Q: What surface of the target does the binder cover?

A: The target is the bacterial iron donor protein CyaY. The binder, an antibody Fv, covers a largely acidic patch of helix, loops and strands. Every structure and outcome here comes from computational prediction, and none from measurement.

Q: The target sequence is: MPRGDFADDNAFRQQVATDLRSLLDQLDEVDADELDPMLTPGTLTIRFESGATYVLSQQTPTHELWLSAELQAWHFVHEDGAWVERDTGEPMTELLGTLISKRLGEPVHLQL

The starting binder is: VH: DVQLQESGPSLVKPSQTLSLTCSVTGDSVSNRYWSWIRKFPGNRLEYMGYVRRDGSTDYNPSLKSRISITRDTSKNQYYLDLNSVTTEDTATYYCANKKGRYWGQGTLVTVSA VL: DIVLTQSPATLSVTPGNSVSLSCRASQSIWLNLHWYQQKSHESPRLLIKYASRLMSGIPSRFRGRGRGTRFRLSINSVETEDFGMYFCQQRFGRHRTFGGGTKLEIK

Structure prediction before any mutation:
């Protein structure tokens, strides 16, 4: 059984679809031309005009979201109603918001 | 409230440079990415390109050899220069922010001998 | 380049009736399709982002749907202020392209 809140893969996919769409909408409302988010099934891609790209993608076998950003990777599990990094417990929205804020030079706050 | 207004000649001769100005009010031209779009007779729209906050540009490849988008922060304006025009460049030209929320009213430019 | 094909080219409708406009992409663009309206003598106005997200101030009679290569814009109970041109635009590729437009006109 995969770790986290989901009883099956369909519940996981539904939550991911909802949460990635919410993040897309929040990022699109950020008034920063540098930021160019786009959504494909199970994947939120955040393109920056500088050439950098962040990829947040679903991993159905493990019920995880994986973030590739800044030559690093993070793996999130959904526990107690929130996406948290599987080893440190850091909230995904805080980690992602911090990374984007640093690139833009202005605060970006995300919440799910 | 951000407002954009195009200005420039309505008639340009073939082989000349088409030059337009977009005047921006309600925001600094240095704070956003600014674009030019044109609408041909027959209602086809073409995205021409934009200028970034640092002054760098990204142009439609079909126009790259002829187009220049620049800005003047002291006048709060940005500009389109399209070189070597032909009658096929006859269109209504729009300025807009890159995100497409704010648009000018458009200005018709006719290229004719 | 990603080519967007809009159909029909012209759609005549009596106010009060509902319509549906089509946009087809030459390759999958998933949800990265946006809709503009341009009324006569006006600049284009962004109606819908990401296939289905209405912009603030757009009436709820407008509805976007679709994903991948096939998208539709629906107008439930067309009003007289809705007549004009409708364009789809993709922002999936590096260079933005527009569809050829659909003219919505009074029958």
């Amino acid at each position: 059984m995969p770790r986290g809140d989901f009883a099956d893969d369909n519940a996981f996919r539904q939550q991911v679809a909802t949460d990635l769409r919410s993040l897309l909408d929040q990022l699109d409302e950020v008034d920063a031309d540098e930021l160019d988010p786009m959504l494909t099934p199970g994947t939120l891609t955040i393109r920056f005009e500088s050439g950098a790209t962040y990829v947040l993608s679903q991993q159905t076998p493990t019920h995880e979201l994986w973030l590739s950003a800044e030559l690093q990777a993070w793996h999130f599990v959904h526990e107690d109603g929130a996406w948290v990094e599987r080893d440190t417990g850091e909230p995904m929205t805080e980690l992602l918001g911090t990374l984007i804020s640093k690139r833009l030079g202005e605060p970006v706050h995300l919440q799910l | 409230d951000v407002q954009l207004q195009e200005s420039g000649p309505s008639l340009v001769k073939p082989s000349q440079t088409l030059s337009l100005t977009c005047s921006v009010t309600g925001d600094s031209v240095s704070n956003r990415y600014w674009s030019w779009i044109r609408k041909f007779p027959g209602n086809r729209l073409e995205y021409m390109g934009y200028v970034r906050r640092d002054g760098s540009t990204d142009y439609n490849p079909s126009l790259k050899s002829r187009i220049s988008i620049t800005r003047d922060t002291s006048k709060n304006q940005y500009y389109l220069d399209l070189n070597s025009v032909t009658t096929e460049d006859t269109a209504t030209y729009y300025c807009a922010n890159k995100k497409g929320r704010y648009w000018g009213q458009g200005t018709l430019v006719t290229v004719s001998a | 380049d990603i080519v967007l094909t809009q159909s029909p080219a012209t759609l005549s409708v009596t106010p009060g009736n509902s319509v549906s406009l089509s946009c087809r992409a030459s390759q999958s663009i998933w949800l990265n399709l946006h809709w503009y309206q341009q009324k006569s003598h006006e600049s284009p106005r962004l109606l819908i982002k990401y296939a289905s997200r209405l912009m603030s101030g757009i009436p709820s009679r407008f509805r976007g749907r679709g994903r991948g290569t096939r998208f539709r814009l629906s107008i439930n109970s067309v009003e007289t202020e809705d007549f004009g041109m409708y364009f789809c635009q993709q922002r999936f590729g590096r260079h933005r392209t527009f569809g050829g437009g659909t003219k919505l006109e009074i029958k």

How are residues and steps described?

A: Heavy and light chain residues carry H: and L:, and target residues have no prefix. Numbering runs sequentially along each chain, without an antibody numbering scheme. Each step makes a substitution in the parent sequence, the best design so far, and is compared with it.

Q: Is H:asparagine 31 to leucine predicted to strengthen, weaken or preserve binding?

A: Preserve it, by this estimate, and the parent sequence stays. Either side chain at this CDR-H1 position only grazes Asp33, so its polarity seems to matter little.

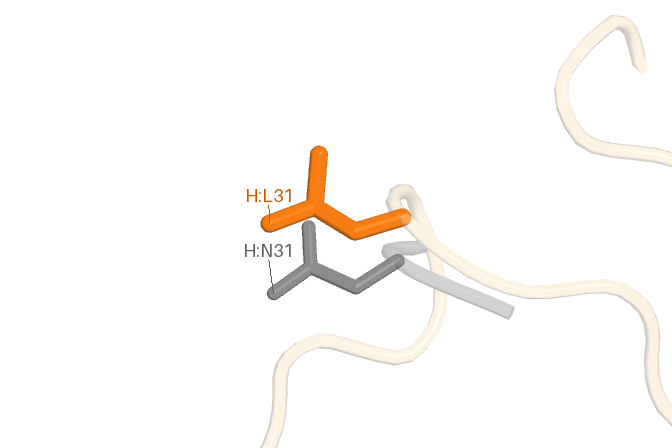
H:asparagine 31 to leucine, old side chain gray and new orange, with no target residue (blue in these close-ups) near enough to draw. In every panel, a dashed line is a polar contact in that particular model; some don't hold up in repeat predictions, and the text doesn't count them.

Q: How would you categorise H:tyrosine 33 to leucine?

A: Affinity-enhancing, as predicted, and it is carried forward. Like tyrosine, leucine in CDR-H1 rests against Asp33, Glu34 and Glu49, with its backbone hydrogen-bonded to Asp33. The gains are elsewhere: H:Asn97 now hydrogen-bonds to Asp33, and H:Lys98 packs against Asp33 and Glu49. The smaller side chain may let CDR-H3 settle closer.

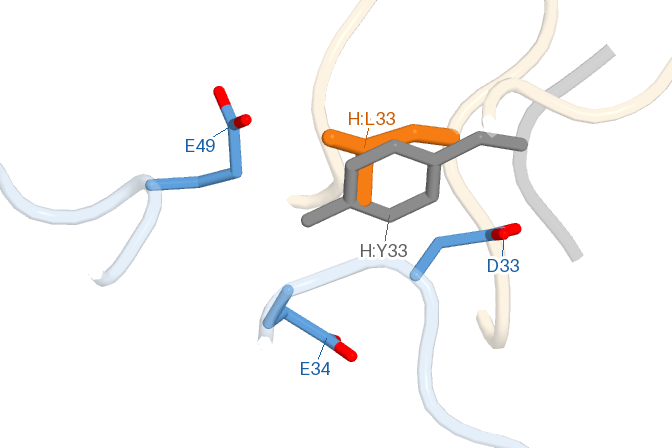
H:tyrosine 33 to leucine, beside Asp33, Glu34 and Glu49.

Q: Is L:leucine 31 to tyrosine a predicted improvement?

A: No, a step backward, so it is dropped. Both side chains lie against Leu39 from CDR-L1. L:Arg53 gains a salt bridge to Asp28, but L:Arg94 loses its packing on Arg47. The bulkier ring may nudge the light chain out of place.

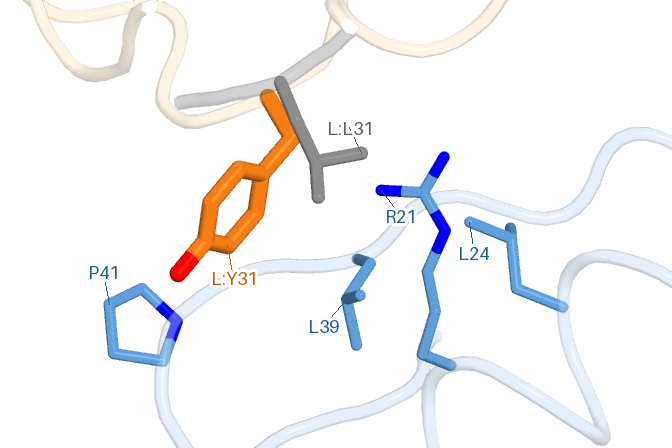
L:leucine 31 to tyrosine, with Arg21, Leu24, Leu39 and Pro41.

Q: Is the binder worse after L:tyrosine 50 to isoleucine?

A: Yes, it is predicted to bind far worse. This CDR-L2 tyrosine packs against Leu24 and Asp28 and hydrogen-bonds to the backbone of Pro37, while its own backbone bonds to Arg21. With isoleucine, which lacks the ring and hydroxyl, no reliable binding pose emerges.

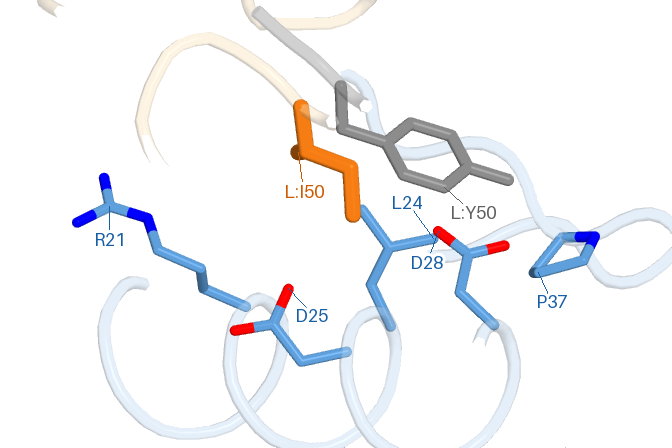
L:tyrosine 50 to isoleucine, with Arg21, Leu24, Asp28 and Pro37.

Q: What is your estimate for L:arginine 53 to leucine?

A: It weakens binding, by this estimate. The CDR-L2 arginine forms a salt bridge with Asp25, whereas leucine only leans on Arg21 and Asp25. L:Arg94 also loses its packing on Arg47. Nonpolar contact seems a poor exchange for charge pairing on this acidic helix.

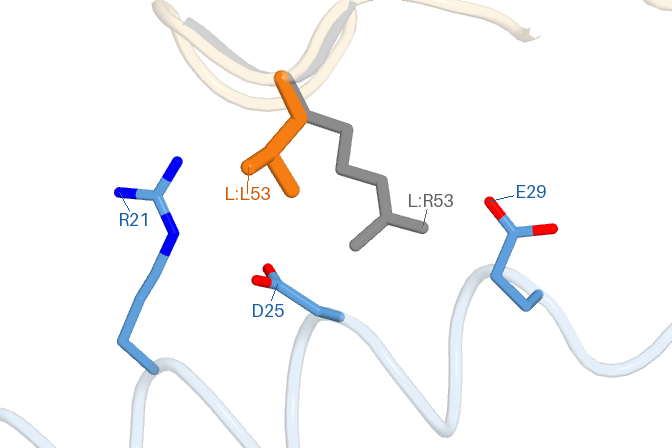
L:arginine 53 to leucine, with Arg21, Asp25 and Glu29.

Q: Which category fits L:phenylalanine 92 to glutamate?

A: Strongly affinity-reducing, in the prediction. The CDR-L3 phenylalanine covers Met38 and Thr40, and its backbone hydrogen-bonds to Arg47. Glutamate keeps only the Met38 contact. L:Leu31 also leaves Leu39, and H:Lys99 changes backbone partners. A carboxylate probably suits neither this nonpolar spot nor the acidic surface around it.

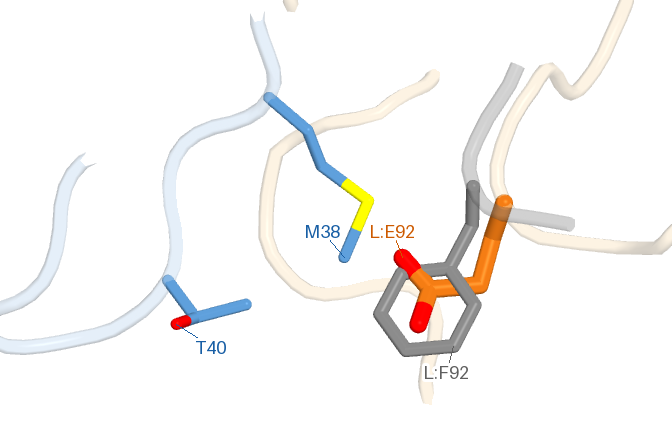
L:phenylalanine 92 to glutamate, beside Met38 and Thr40.

Q: Does L:tyrosine 50 to methionine improve on the parent sequence?

A: No, it is a large predicted step backward. As with isoleucine, the complex cannot be placed with confidence. Methionine is flexible and hydrophobic, but that apparently cannot replace a flat ring against Leu24 and Asp28 with a hydroxyl reaching Pro37.

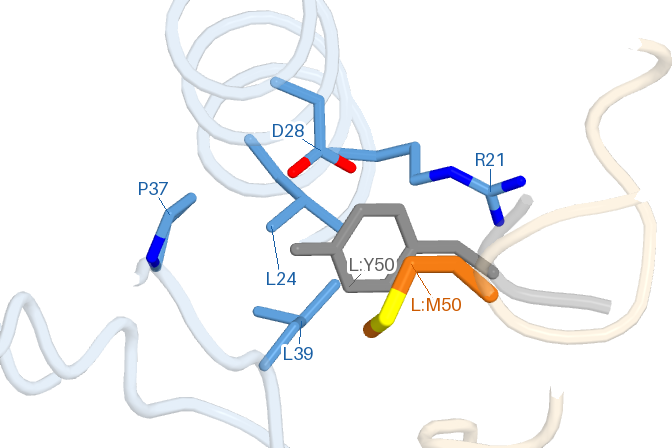
L:tyrosine 50 to methionine, with Arg21, Leu24, Asp28, Pro37 and Leu39.

Q: Does H:asparagine 97 to tyrosine make a worse binder?

A: Yes, its modelled binding is worse. The CDR-H3 asparagine hydrogen-bonds to Asp33, while tyrosine finds no lasting contact. H:Lys98 loses its packing on Asp33 and Glu49, and a new salt bridge from H:Arg101 to Asp28 does not compensate. The ring may fit this site poorly.

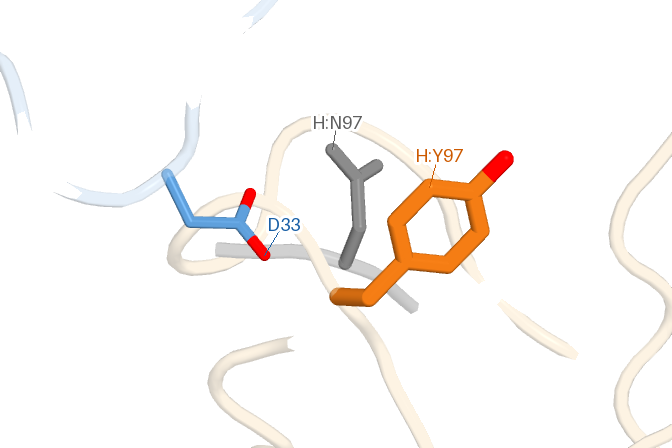
H:asparagine 97 to tyrosine, beside Asp33.

Q: Would H:asparagine 97 to threonine strengthen, weaken or preserve binding?

A: Weaken it, by this estimate. Threonine only brushes Asp33, the hydrogen bond disappears, and H:Lys98 again loses its packing. Being small and polar is apparently not enough, and asparagine's reach and amide geometry may be what count.

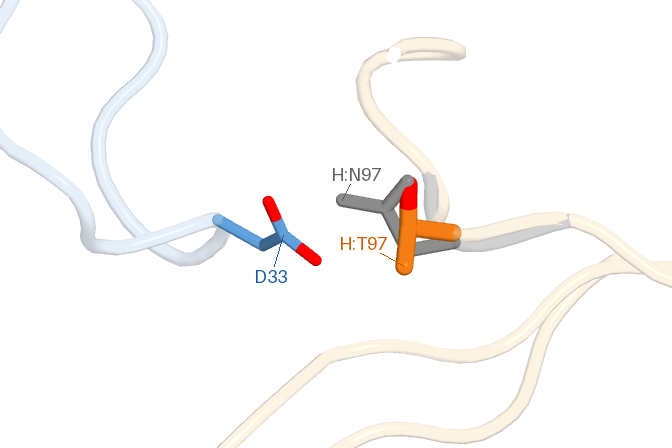
H:asparagine 97 to threonine, beside Asp33.

Q: Categorise H:lysine 99 to phenylalanine.

A: Predicted to be strongly affinity-reducing. This CDR-H3 lysine hydrogen-bonds to the backbones of Asp28 and Val30, and meets Asp33 through packing and its own backbone. Phenylalanine yields no trustworthy pose. Backbone carbonyls at a helix end welcome a positive amine, which a ring cannot supply.

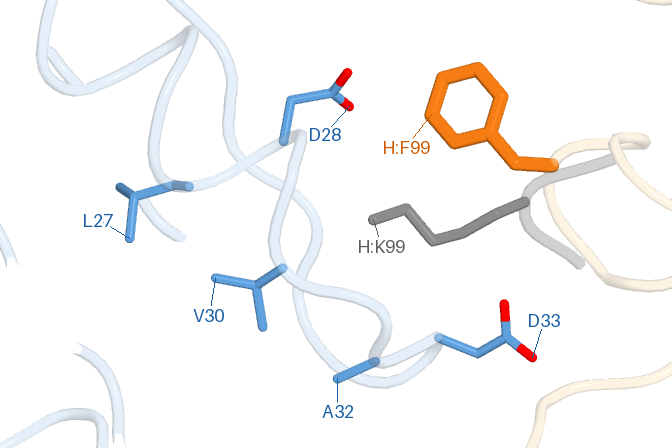
H:lysine 99 to phenylalanine, overlaid on the parent's pose, with Leu27, Asp28, Val30, Ala32 and Asp33.

Q: Is H:lysine 98 to arginine expected to be an improvement?

A: Yes, a predicted improvement, and it joins H:Leu33 in the parent sequence. Arginine in CDR-H3 keeps the Glu49 salt bridge and the packing on Asp33, though not the packing on Glu49. H:Arg32 now packs on Asp33 and L:Arg96 pairs with Asp36, while H:Leu33 and H:Arg53 let go of Glu34. The broader charged group may seat the binder better among these carboxylates.

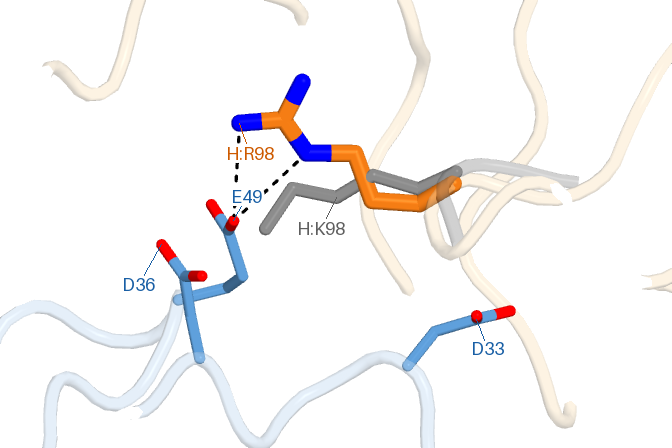
H:lysine 98 to arginine, with Asp33, Asp36 and Glu49.

Q: Is the binder worse with L:arginine 94 to leucine?

A: Yes, it is computed to bind worse. In this parent sequence the CDR-L3 arginine has no stable contact, and leucine just skims Arg47. The heavy chain regains contact with Glu34. These changes do not explain the loss.

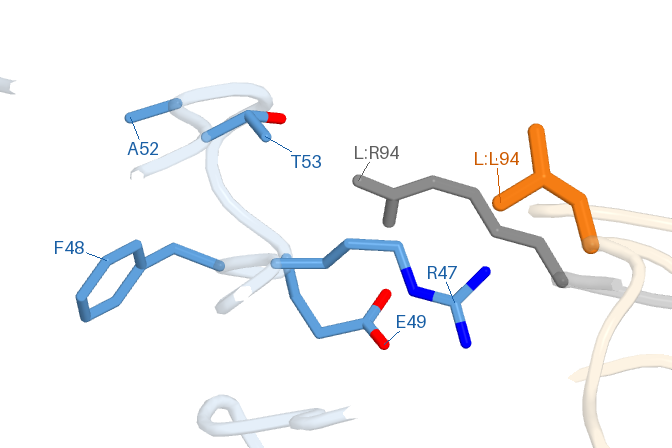
L:arginine 94 to leucine, with Arg47, Phe48, Glu49 and Thr53.

Q: What does H:arginine 53 to lysine do to estimated binding?

A: Preserves it, by this estimate, so the parent sequence stays. The CDR-H2 arginine hardly reaches Leu104, while lysine forms a salt bridge with Glu34. On the other chain, L:Arg53 loses its bridge to Asp25, so gain and loss may cancel.

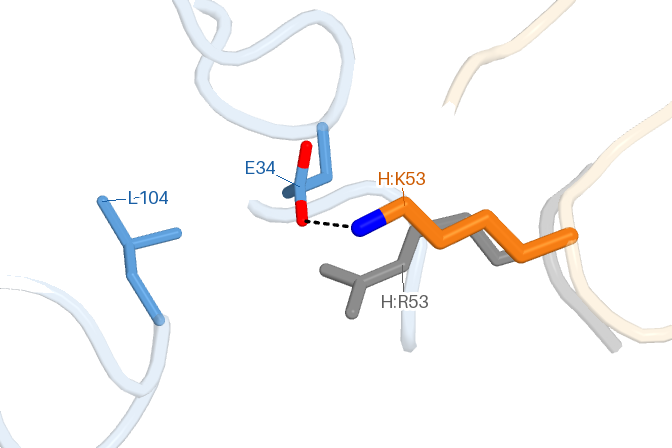
H:arginine 53 to lysine, with Glu34 and Leu104.

Q: Is H:asparagine 97 to histidine affinity-enhancing, affinity-reducing or affinity-neutral?

A: Strongly affinity-reducing, as modelled. Histidine keeps asparagine's hydrogen bond and packing with Asp33, but the binder shifts. H:Arg52 loses its packing and backbone hydrogen bond at Glu49, and H:Arg98 comes off Asp33. Together with tyrosine and threonine, this suggests the position needs both the bond and asparagine's shape.

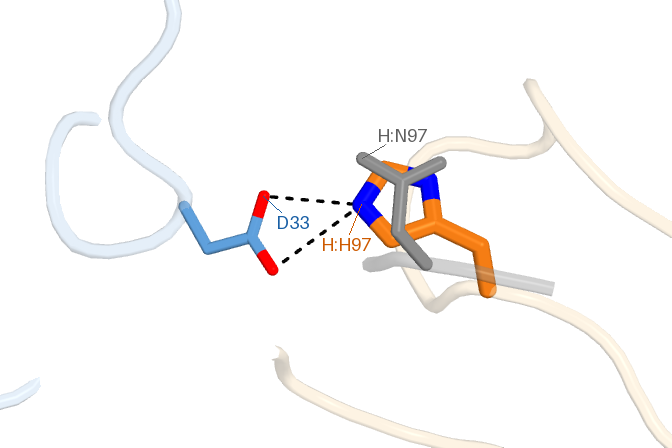
H:asparagine 97 to histidine, beside Asp33.

Q: Is L:arginine 94 to threonine an improvement?

A: No, a predicted step backward. Like leucine, threonine makes a glancing contact with Arg47, and the heavy chain returns to Glu34. Both variants remove a positive charge, so longer-range attraction to the acidic target may matter, though the contacts cannot confirm it.

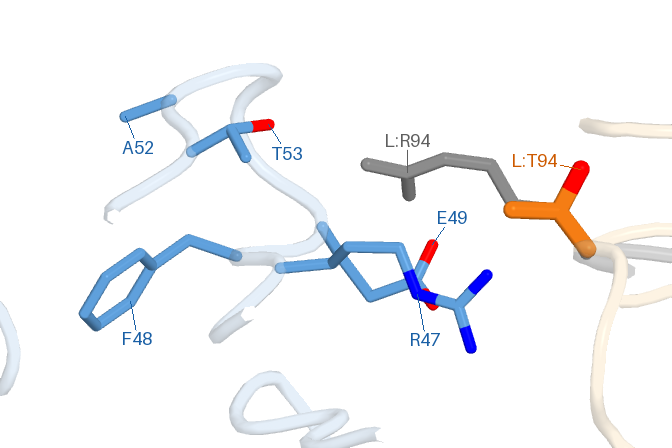
L:arginine 94 to threonine, with Arg47, Phe48, Glu49 and Thr53.

Q: Does L:asparagine 32 to histidine leave a worse binder?

A: Yes, far worse in predicted binding. Both CDR-L1 residues pack on Met38 and hydrogen-bond to the backbone of Leu39. The losses fall on the heavy chain, where H:Tyr50 and H:Arg52 loosen their hold on Glu49 and H:Asn97 stops packing on Asp33, despite gains at Ala32 and Glu34. The larger ring may tilt the binder.

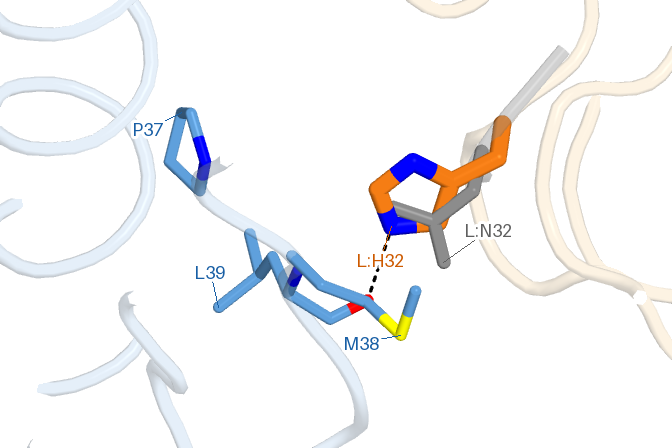
L:asparagine 32 to histidine, with Pro37, Met38 and Leu39.

Q: What is your estimate for L:methionine 55 to alanine?

A: It strengthens binding, by this estimate, and enters the parent sequence. Neither residue at this CDR-L2 position holds a contact with the target. L:Arg53 loses a salt bridge to Glu29 and nears the like-charged Arg21, so the contacts do not account for the gain. An indirect effect on the loop is possible.

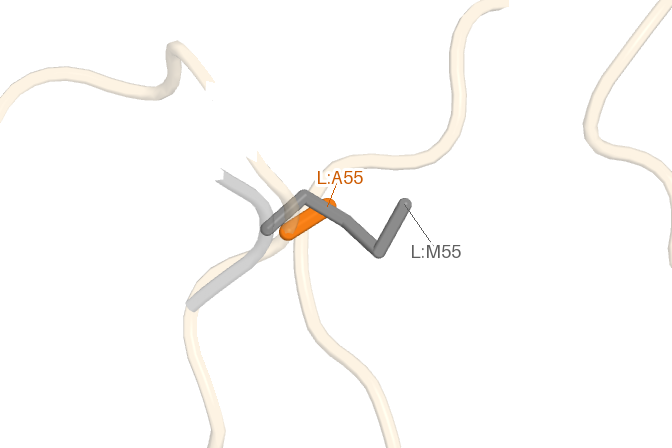
L:methionine 55 to alanine, with no target residue near enough to draw.

Q: How would you categorise L:arginine 91 to alanine?

A: Predicted to be affinity-reducing, so arginine stays. The hydrogen bond from this CDR-L3 backbone to Arg47 survives. However, H:Arg52 and H:Lys99 lose their bonds to the backbones of Glu49 and Asp28, respectively, while new salt bridges form at Glu34 and Asp36. The arginine may support the neighbouring loops or contribute useful charge.

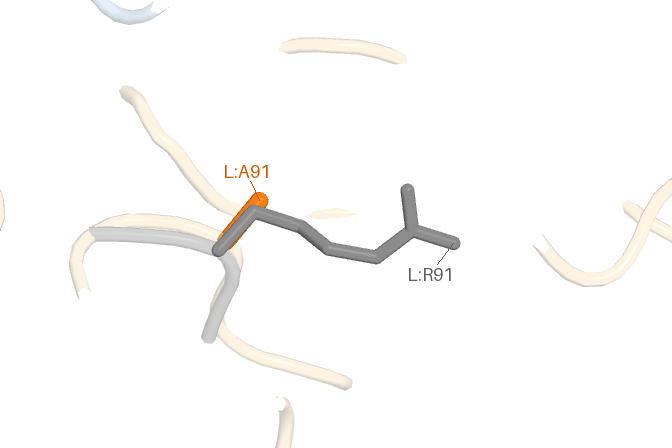
L:arginine 91 to alanine, with no target residue near enough to draw.

Q: Which design is best overall?

A: The one combining H:tyrosine 33 to leucine, H:lysine 98 to arginine and L:methionine 55 to alanine. It is predicted to bind far better than the start, with a confidently modelled interface.

Its sequence is: VH: DVQLQESGPSLVKPSQTLSLTCSVTGDSVSNRLWSWIRKFPGNRLEYMGYVRRDGSTDYNPSLKSRISITRDTSKNQYYLDLNSVTTEDTATYYCANRKGRYWGQGTLVTVSA VL: DIVLTQSPATLSVTPGNSVSLSCRASQSIWLNLHWYQQKSHESPRLLIKYASRLASGIPSRFRGRGRGTRFRLSINSVETEDFGMYFCQQRFGRHRTFGGGTKLEIK

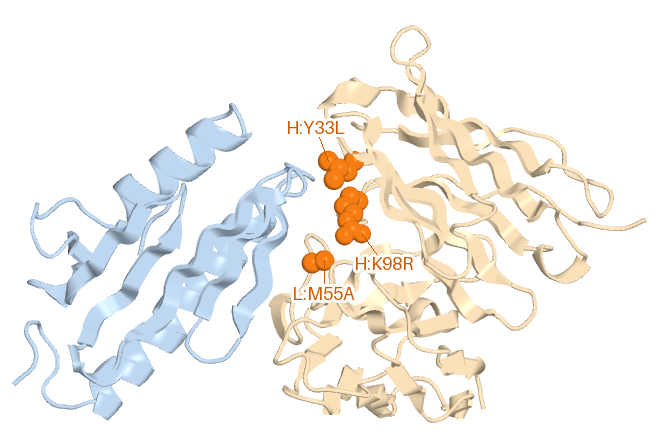
The whole final complex, target pale blue and binder pale orange, with side chains that differ from the start as orange spheres.

Q: What does this target want from a binder?

A: The predictions favor positive and hydrogen-bonding side chains along the acidic surface: H:Lys99 at Asp28, H:Asn97 at Asp33, H:Arg98 at Glu49 and L:Arg53 at Asp25. H:Arg32, H:Arg52, L:Lys49 and L:Arg96 also form salt bridges, though no step varies them. Aromatic rings are favored at L:Tyr50, between Leu24 and Pro37, and at L:Phe92, on Met38. Compact residues suit H:Leu33, L:Leu31, L:Asn32 and L:Ala55.

The predictions disfavor replacing those rings, putting glutamate against Met38, swapping H:Asn97, L:Asn32 or H:Lys99 for ring side chains, and removing L:Arg91 or L:Arg94, even though those side chains show little direct contact. They also caution against judging a substitution by one added salt bridge, since several variants gain one and still fare worse.